The binder covers a patch of a gammaproteobacterial HIRAN domain-containing protein where a short helical stretch and neighboring loops meet the strands of the fold. The binder is a 114-residue nanobody, numbered sequentially along its chain rather than by an antibody scheme. All structures and outcomes here come from computation, and no affinity has been measured.

Target sequence: MGSPTDNYWWTHRMSLFECYSHSLHRPGARTMKQSQMLAALFRFPARHLARKIHSRTTTIPSRKKVILQESPLAGFQYHRGPAIWPFLQVGETLHLKRETSNPHDRFAIAVWFKNEHLGYIPKRENRTLARLLDQGERLEATIIRLLDDDNPWRRIRFQVTWVGERTSEWVS

Starting nanobody: QVQLQESGGGLVQAGGSLRLSCAASGSISSSDLMGWYRQAPGKQREFVAISRGKYRLYAGSVKGRFTISRDNAKNTVYLQMNSLEPEDTAVYYCNVNINLVDYWGQGTQVTVSA

This is the structural model for those sequences.
């Protein structure tokens, strides 16, 4: 399964787990620098898998995905979270929308389920993600935990991943 | 495997009504998501309405005009569309989501003439 080509991200820079751990632990003096994140994302050299010459092989473009952070949802109780709760599932994809004109946070990123506003990426951990979005990068949010808890900060936990450009690599 | 069979699409005048039906074959729990999406020419597929158990959720553009209902004994979901507008013209797709796997119908055309 894992060829040497799968590991450029892991062998050249910070591992996906290290990126994730940095976001989760919120090291007091540092956030992951934008340049370090971009270098990690773009140092994954495309090592092409051997292409099959078979005319019957279906070509499936692949996308590189990098886990950036895990976050709780901020503001669950102030938006549509309670109304949407019965429809949420672990594994569901959430939409991230940049709010550059937000008067309370210049780095605000709204989190949406379909056409419904759930809340925000927490203010203290949204800066790098906001800059990636402003540069046109694709980010996905995926629900990893749902708790029916009185504390709104514990209700929804999601993972943010960078979705790389489609490559010419083949999967057979 | 779940197969979805849609019916009820067609041509209707603005202000009119239409009822879509989608029957599902196979095992579907009342707790599985069932609903409707639509795709107008040149646009991305968009959520219209979904249901899970007794809960129902609508896109803002159709709230108050469209009603989703569900007959769990028949594994069928309905979309009652009232006060139709030309902007509702689209292919309407039935969807069932089971354990995060989406199953789609073939789509049924709804055309609303002025």
């Amino acid at each position: 399964m894992g060829s040497p080509t799968d590991n450029y991200w892991w062998t050249h820079r910070m591992s996906l787990f290290e990126c994730y751990s940095h976001s989760l632990h919120r090291p007091g003096a540092r956030t992951m620098k934008q340049s370090q994140m971009l270098a990690a994302l773009f140092r994954f050299p495309a090592r092409h898998l051997a292409r099959k010459i078979h005319s019957r092989t279906t070509t499936i473009p692949s996308r590189k995905k990098v886990i950036l952070q895990e976050s709780p949802l901020a503001g669950f109780q102030y938006h549509r979270g309670p109304a949407i709760w019965p429809f949420l599932q672990v594994g569901e994809t959430l939409h991230l929308k940049r709010e550059t004109s937000n008067p309370h946070d210049r780095f605000a990123i709204a989190v949406w389920f379909k056409n419904e506003h759930l809340g925000y990426i927490p203010k203290r951990e949204n800066r790098t993600l906001a800059r990636l979005l402003d540069q046109g990068e694709r980010l996905e949010a995926t629900i990893i935990r749902l708790l029916d808890d009185d504390n709104p900060w514990r209700r929804i936990r999601f993972q943010v991943t960078w979705v790389g450009e489609r490559t010419s690599e083949w999967v057979s | 495997q779940v197969q979805l069979q849609e019916s009820g699409g067609g041509l209707v005048q603005a202000g009119g009504s239409l009822r879509l039906s989608c029957a599902a074959s196979g095992s579907i729990s009342s707790s599985d998501l069932m609903g409707w999406y639509r795709q107008a020419p040149g646009k991305q597929r968009e959520f219209v309405a979904i249901s899970r158990g007794k809960y129902r959720l609508y896109a803002g553009s159709v709230k108050g005009r469209f009603t989703i209902s569900r007959d769990n004994a028949k594994n069928t979901v309905y979309l009652q569309m009232n006060s139709l507008e030309p902007e509702d013209t689209a292919v309407y797709y039935c969807n069932v989501n089971i354990n995060l796997v989406d199953y789609w119908g073939q789509g049924t055309q709804v055309t609303v003439s002025a």

At the start, binder residues Leu33 (CDR1) and Ile50, Arg52, Tyr55 and Leu57 (CDR2) surround the target's helical Phe87. Framework Tyr37 and Phe47 meet the target loop at Lys114 and Asn115. In CDR3, Asn97 hydrogen-bonds to target Gln89, and Leu100 rests against Gln89, Gly91 and Glu92. Each design modifies the incumbent, the best sequence so far, and is compared with it.

## Design 1: S51T and A59K

Carrying S51T and A59K, the modelled complex appears about as stable as the incumbent's. Both CDR2 positions are peripheral: Thr51 grazes target Phe87 as serine did, and Lys59 brushes target Asn115 where alanine had no steady contact. The pose shifts, but the starting sequence remains the incumbent.

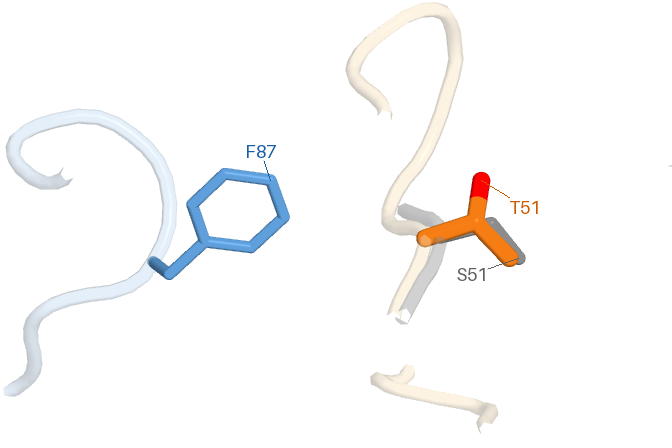
S51T near target Phe87, with the old binder laid onto the new pose; old side chains are gray, new ones orange and target residues blue. In every panel, a dashed line is a polar contact in that particular model; a bond that most other predictions lack is treated as absent in the text.

## Design 2: R56K and L100K

Our model estimates that R56K and L100K diminish binding, and it finds no reliable pose. Binder Arg56 only skims target Phe87, whereas Leu100 lies against Gln89, Gly91 and Glu92. Losing that packing may cost more than a lysine near Glu92 can recover, though neither substitution is tested alone.

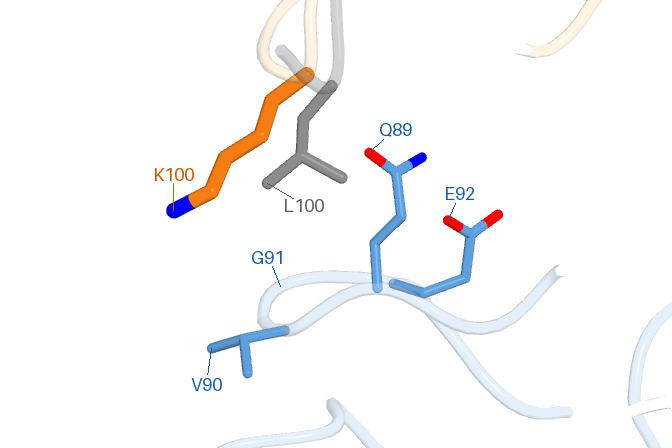
L100K laid onto the earlier pose, with target Gln89, Val90, Gly91 and Glu92.

## Design 3: Y55E and L57I

With Y55E and L57I in place, the binder is predicted to fall far short of the incumbent and cannot be placed with confidence. Binder Tyr55 covers target Pro86 and Phe87, and Leu57 also meets Phe87. Glutamate brings charge to these nonpolar rings, while isoleucine branches closer to the backbone; either could disturb the fit.

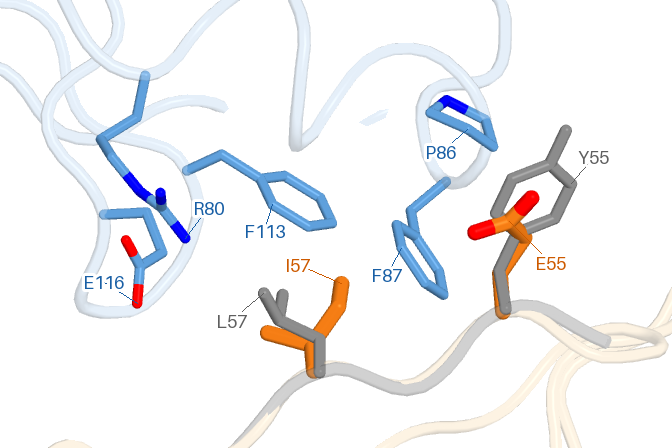
Y55E and L57I laid onto the earlier pose, with target Arg80, Pro86, Phe87, Phe113 and Glu116.

## Design 4: S51G and L57F

S51G and L57F likely make a far poorer binder, with no dependable pose. Glycine removes a marginal contact with target Phe87 and may loosen CDR2. Phenylalanine keeps position 57 hydrophobic, but its rigid ring may not fit where leucine meets Phe87.

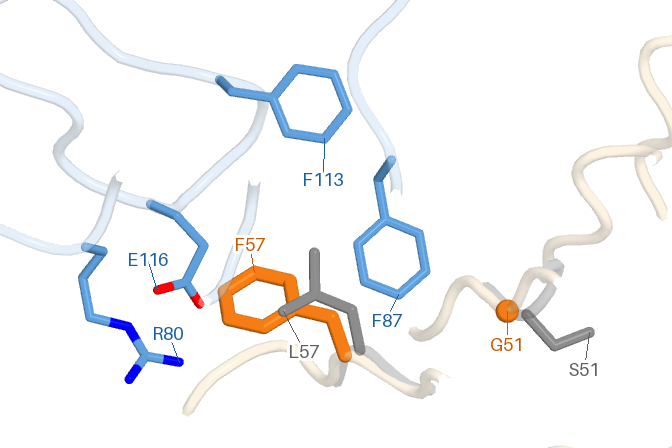
S51G and L57F laid onto the earlier pose, with target Arg80, Phe87, Phe113 and Glu116.

## Design 5: Y55E and R56F

Carrying Y55E and R56F, the complex is predicted to be far less stable, and its geometry is uncertain. Binder position 56 contributes little direct contact, and glutamate again replaces the ring covering target Pro86 and Phe87. The recurrence points toward Y55E without isolating it.

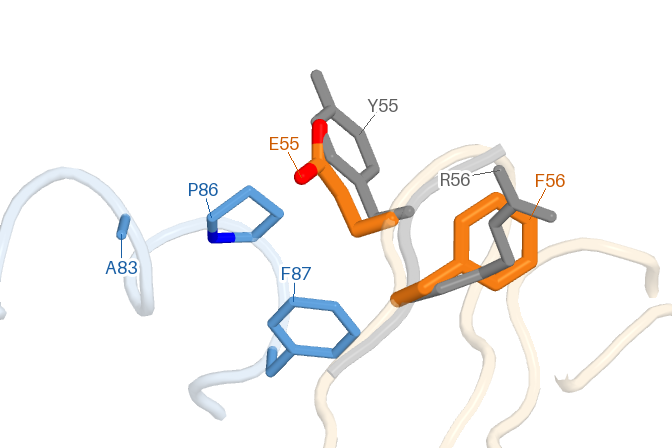
Y55E and R56F laid onto the earlier pose, with target Ala83, Pro86 and Phe87.

## Design 6: Y55L and R56L

Our model estimates that Y55L and R56L sharply weaken binding, leaving no trustworthy pose. Leucine is nonpolar but lacks the flat face that tyrosine offers target Pro86 and Phe87. Shape may therefore matter at binder position 55, although replacing the peripheral Arg56 could also contribute.

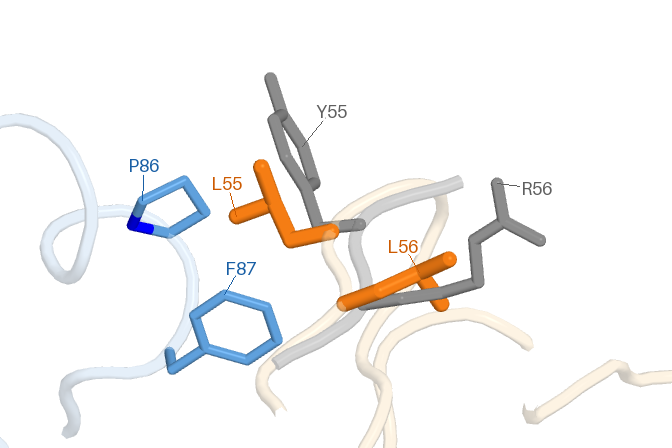
Y55L and R56L laid onto the earlier pose, with target Pro86 and Phe87.

## Design 7: I50R and Y58K

With I50R and Y58K in place, the binder is expected to underperform the incumbent by a wide margin, and no pose is convincing. Binder Ile50 sits against target Phe87, while Tyr58 just reaches Glu116. Arginine probably suits the nonpolar site poorly, and both substitutions add positive charge toward a surface bearing Arg80 and Lys114.

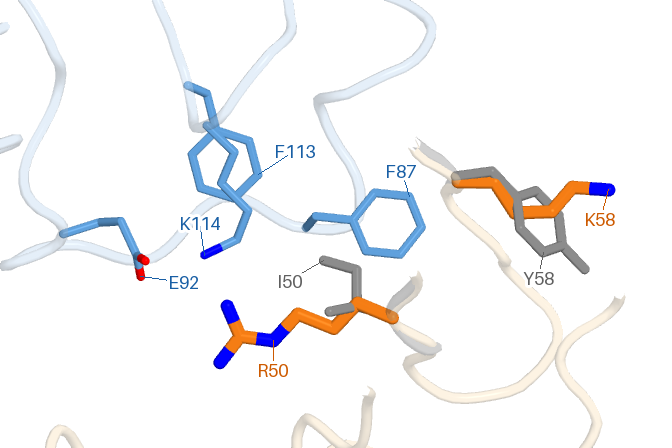
I50R and Y58K laid onto the earlier pose, with target Phe87, Glu92, Phe113 and Lys114.

## Design 8: Y55H and N97K

Y55H and N97K yield a binder predicted to be better than the incumbent. His55 retains tyrosine's packing against target Pro86 and Phe87, consistent with a preference for a flat ring. Lys97 gives up the hydrogen bond to target Gln89 and only grazes Gln89 and Glu92. These contacts do not explain the gain. Both substitutions are carried forward.

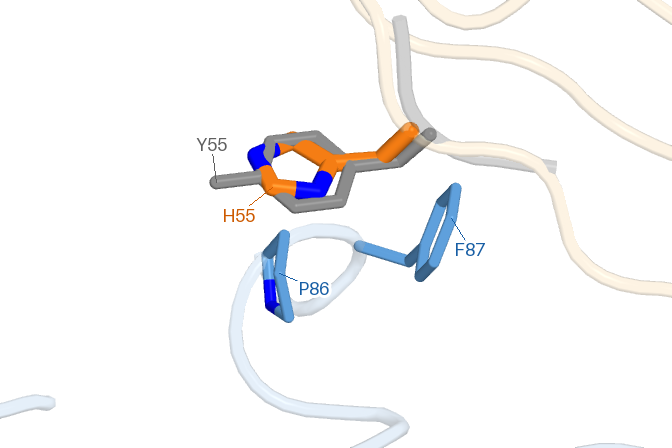
Y55H beside target Pro86 and Phe87.

## Design 9: R56T and Y58D

Carrying R56T and Y58D, the modelled complex appears more stable than the incumbent's. Thr56 stays as marginal to target Phe87 as arginine was. Binder position 58 exchanges a slight touch on target Glu116 for a backbone hydrogen bond to Arg80, and binder Gly60 gains a backbone hydrogen bond to Glu116. These bonds may account for the improvement, perhaps helped by a less positive CDR2 near Arg80. This design becomes the incumbent.

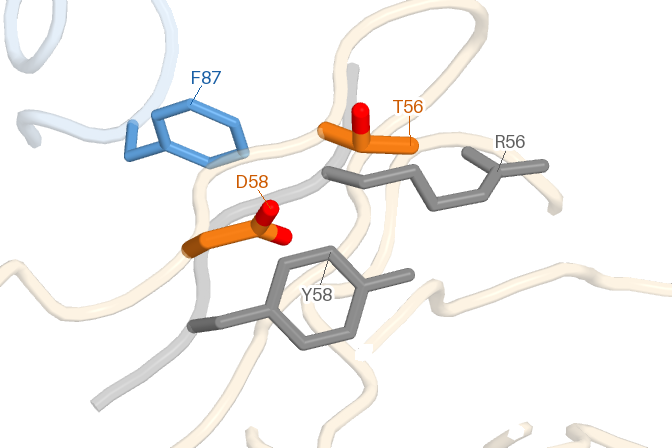
R56T and Y58D, shown with target Phe87.

## Design 10: H55N and T56P

Our model estimates that H55N and T56P reduce binding. Asn55 still meets target Phe87 but loses Pro86, again suggesting that a ring spans the pair best. Pro56 remains peripheral, though it constrains the backbone. In the shifted pose, binder Glu46 gains contact with target Asn115, while binder Ile50 loses the incumbent's contact with Phe113.

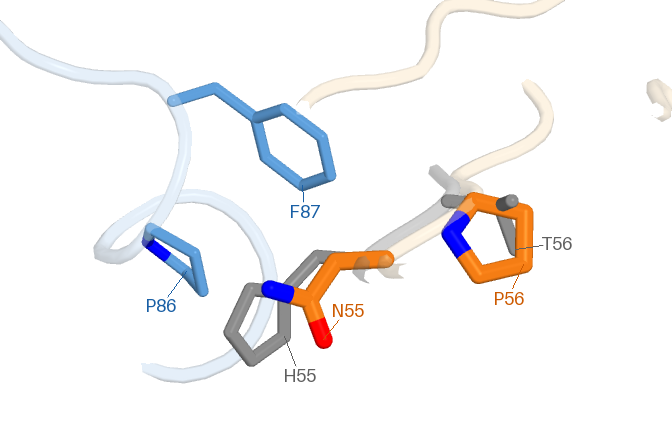
H55N and T56P near target Pro86 and Phe87, with the old binder laid onto the new pose.

## Design 11: A59G and K97L

With A59G and K97L in place, the binder is predicted to underperform the incumbent. In the incumbent, Lys97 now forms a salt bridge with target Glu92, although it also lies near the like-charged Lys114. Leu97 merely rests against Glu92, and Gly59 loses alanine's light contacts with target Asn115 and Glu116.

The pose shifts. Binder Arg52 gains bonds to target Glu92 and the Phe87 backbone, and binder Leu33 reaches Phe113. However, binder Tyr37 and Phe47 release Lys114, and Ile50 leaves Phe113, losses that apparently outweigh the gains.

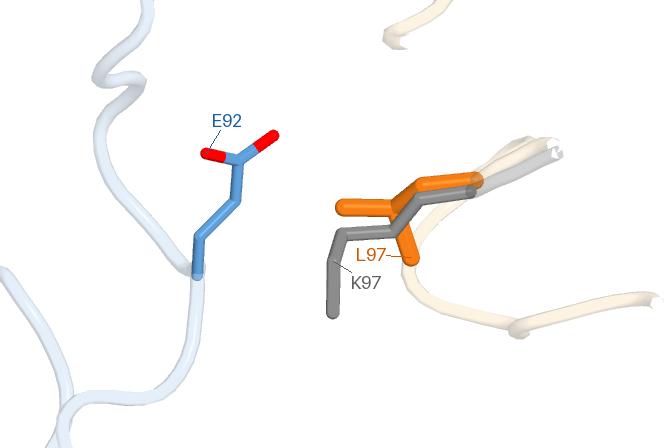
K97L beside target Glu92, with the old binder laid onto the new pose.

## Design 12: R52F and A59H

R52F and A59H likely give a much poorer binder, for which no pose is secure. Binder Arg52 hydrogen-bonds to the target backbone at Pro86 and Leu88 while lying against Phe87 and Gln89. Phenylalanine cannot donate those bonds, a plausible cause of the decline. Histidine also adds bulk where Ala59 skims target Asn115 and Glu116.

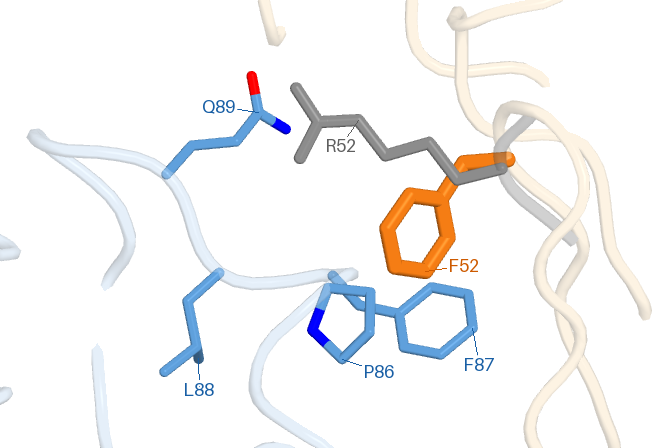
R52F laid onto the earlier pose, with target Pro86, Phe87, Leu88 and Gln89.

## Design 13: S51Y and L57Y

Carrying S51Y and L57Y, the complex is computed to be far less stable and has no well-defined arrangement. Binder Leu57 fits against target Ala83 and Phe87, while Ser51 hardly reaches Phe87. Two large rings may crowd CDR2 against the helix, echoing the result with phenylalanine at 57.

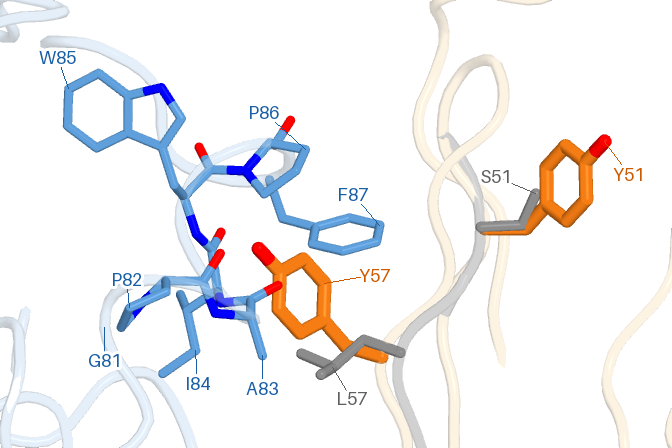
S51Y and L57Y laid onto the earlier pose, with the target stretch from Gly81 to Phe87.

## Design 14: S51T and L57K

Our model estimates that S51T and L57K greatly diminish binding, with no credible pose. S51T appears tolerated in design 1, so L57K is the likelier cause. It brings a positive charge to the nonpolar site at target Ala83 and Phe87, close to Arg80.

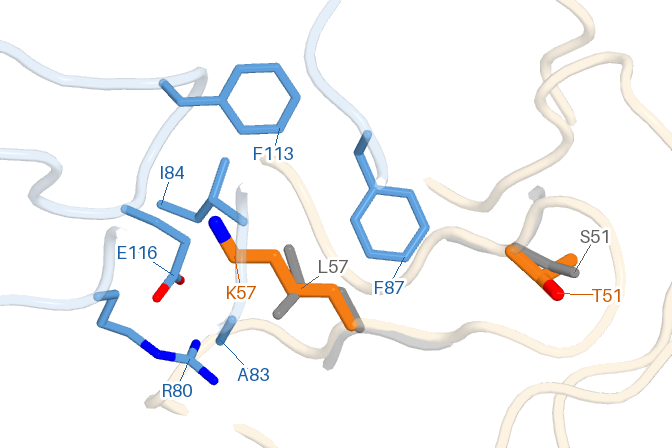
S51T and L57K laid onto the earlier pose, with target Arg80, Ala83, Ile84, Phe87, Phe113 and Glu116.

## Design 15: L57H and L100V

With L57H and L100V in place, the binder is predicted to trail the incumbent badly. His57 exchanges target Ala83 for Ile84, keeps Phe87 and hydrogen-bonds to Glu116. Val100 retains leucine's contacts with target Gln89 and Gly91, and binder Lys97 gains packing against Glu92. Yet three binder residues lose target contacts: Ile50 with Phe113, Arg52 with Gln89, and the Asp58 backbone with Arg80. The new hydrogen bond seems poor compensation.

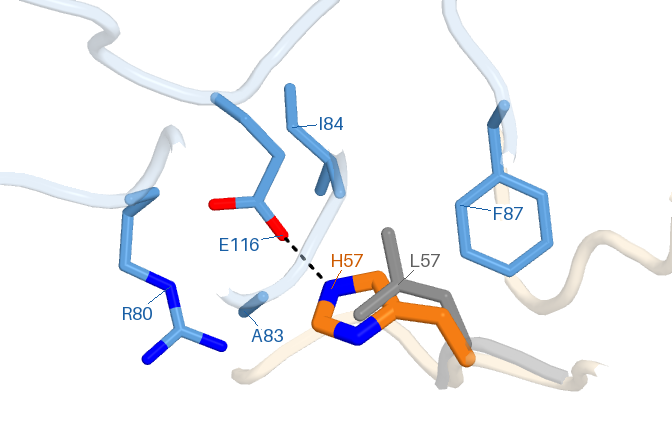
L57H with target Arg80, Ala83, Ile84, Phe87 and Glu116, with the old binder laid onto the new pose.

## Design 16: S51Y and A59D

S51Y and A59D likely produce a far weaker binder, which the model cannot position reliably. Neither original residue has more than a glancing contact, so lost packing explains little. Tyr51 may distort CDR2, and Asp59 may be repelled by target Glu116.

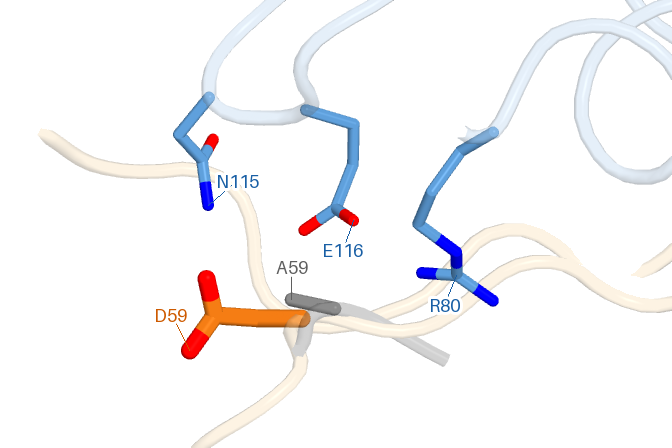
A59D laid onto the earlier pose, with target Arg80, Asn115 and Glu116.

## Design 17: L57M and L100H

Carrying L57M and L100H, the modelled complex appears less stable than the incumbent's. Flexible, nonpolar Met57 keeps target Ala83 and Phe87 and adds Ile84, while His100 keeps Gly91 but loses Gln89. Binder Glu46 reaches target Asn115. As in design 15, the binder loses its Ile50 contact with Phe113 and its Asp58 backbone bond to Arg80, suggesting that replacing Leu57 can unsettle its neighbors.

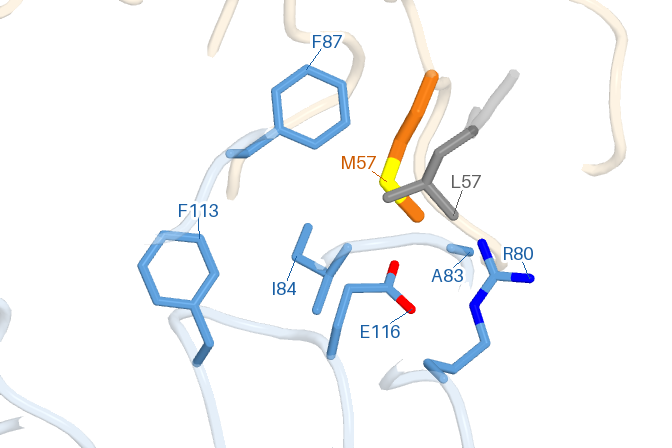
L57M among target Arg80, Ala83, Ile84, Phe87, Phe113 and Glu116.

## Design 18: L33I and K97D

Our model estimates that L33I and K97D strengthen binding. Ile33 preserves the CDR1 contact with target Phe87. Asp97 surrenders the salt bridge to target Glu92, but restores a hydrogen bond to Gln89 and removes the positive charge near Lys114. Binder Leu100 regains Glu92, while Arg52 loses Gln89 and its bond to the Leu88 backbone. The exchange at 97 may be favorable, but its effect cannot be separated from that of L33I. Both are carried forward.

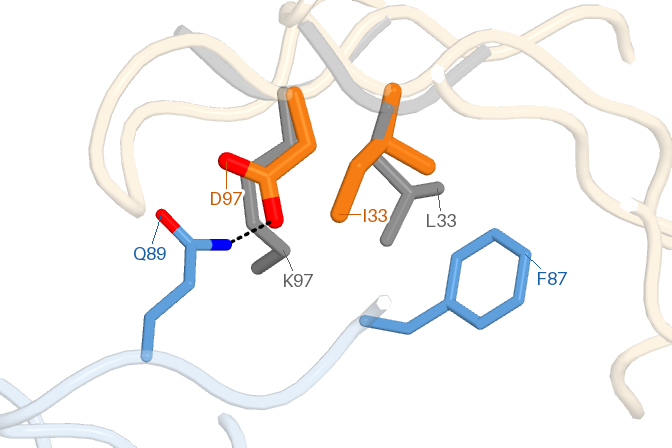
L33I and K97D near target Phe87 and Gln89, with the old binder laid onto the new pose.

## The resulting design

Design 18 is the best overall. It differs from the start by L33I, Y55H, R56T, Y58D and N97D, and is predicted to bind far better, with a confidently modelled interface.

Final nanobody: QVQLQESGGGLVQAGGSLRLSCAASGSISSSDIMGWYRQAPGKQREFVAISRGKHTLDAGSVKGRFTISRDNAKNTVYLQMNSLEPEDTAVYYCNVDINLVDYWGQGTQVTVSA

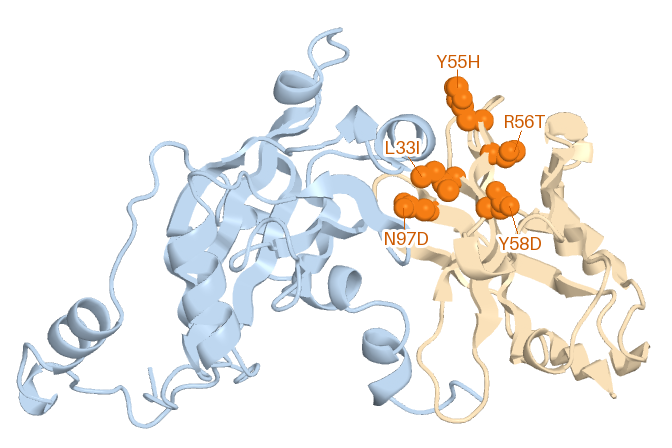
The final complex, with the target pale blue, the binder pale orange and side chains that differ from the start as orange spheres.

## What the target wants from a binder

The predictions favor a close-fitting enclosure around target Phe87, built from aliphatic side chains at binder positions 33, 50 and 57, a flat ring at 55 that also covers Pro86, and Arg52 bonded to the Pro86 backbone. Leucine looks best at 57, where it finally meets target Ala83, Ile84, Phe87 and Phe113; every design replacing it is predicted to bind less well.

Around this center, the favored arrangement holds target Lys114, Asn115 and Glu116 with framework Tyr37, Glu46, Phe47 and the Gly60 backbone, and target Arg80 with the Asp58 backbone. In CDR3, it places a short hydrogen-bonding side chain at 97 beside target Gln89, and leucine at 100 across Gln89, Gly91 and Glu92.

The predictions argue against charge at binder positions 50, 55 and 57, rings at 51 and 57, and the loss of Arg52 or of the contacts with target Phe113 and Lys114. Because substitutions are always tested in pairs, these preferences remain inferences.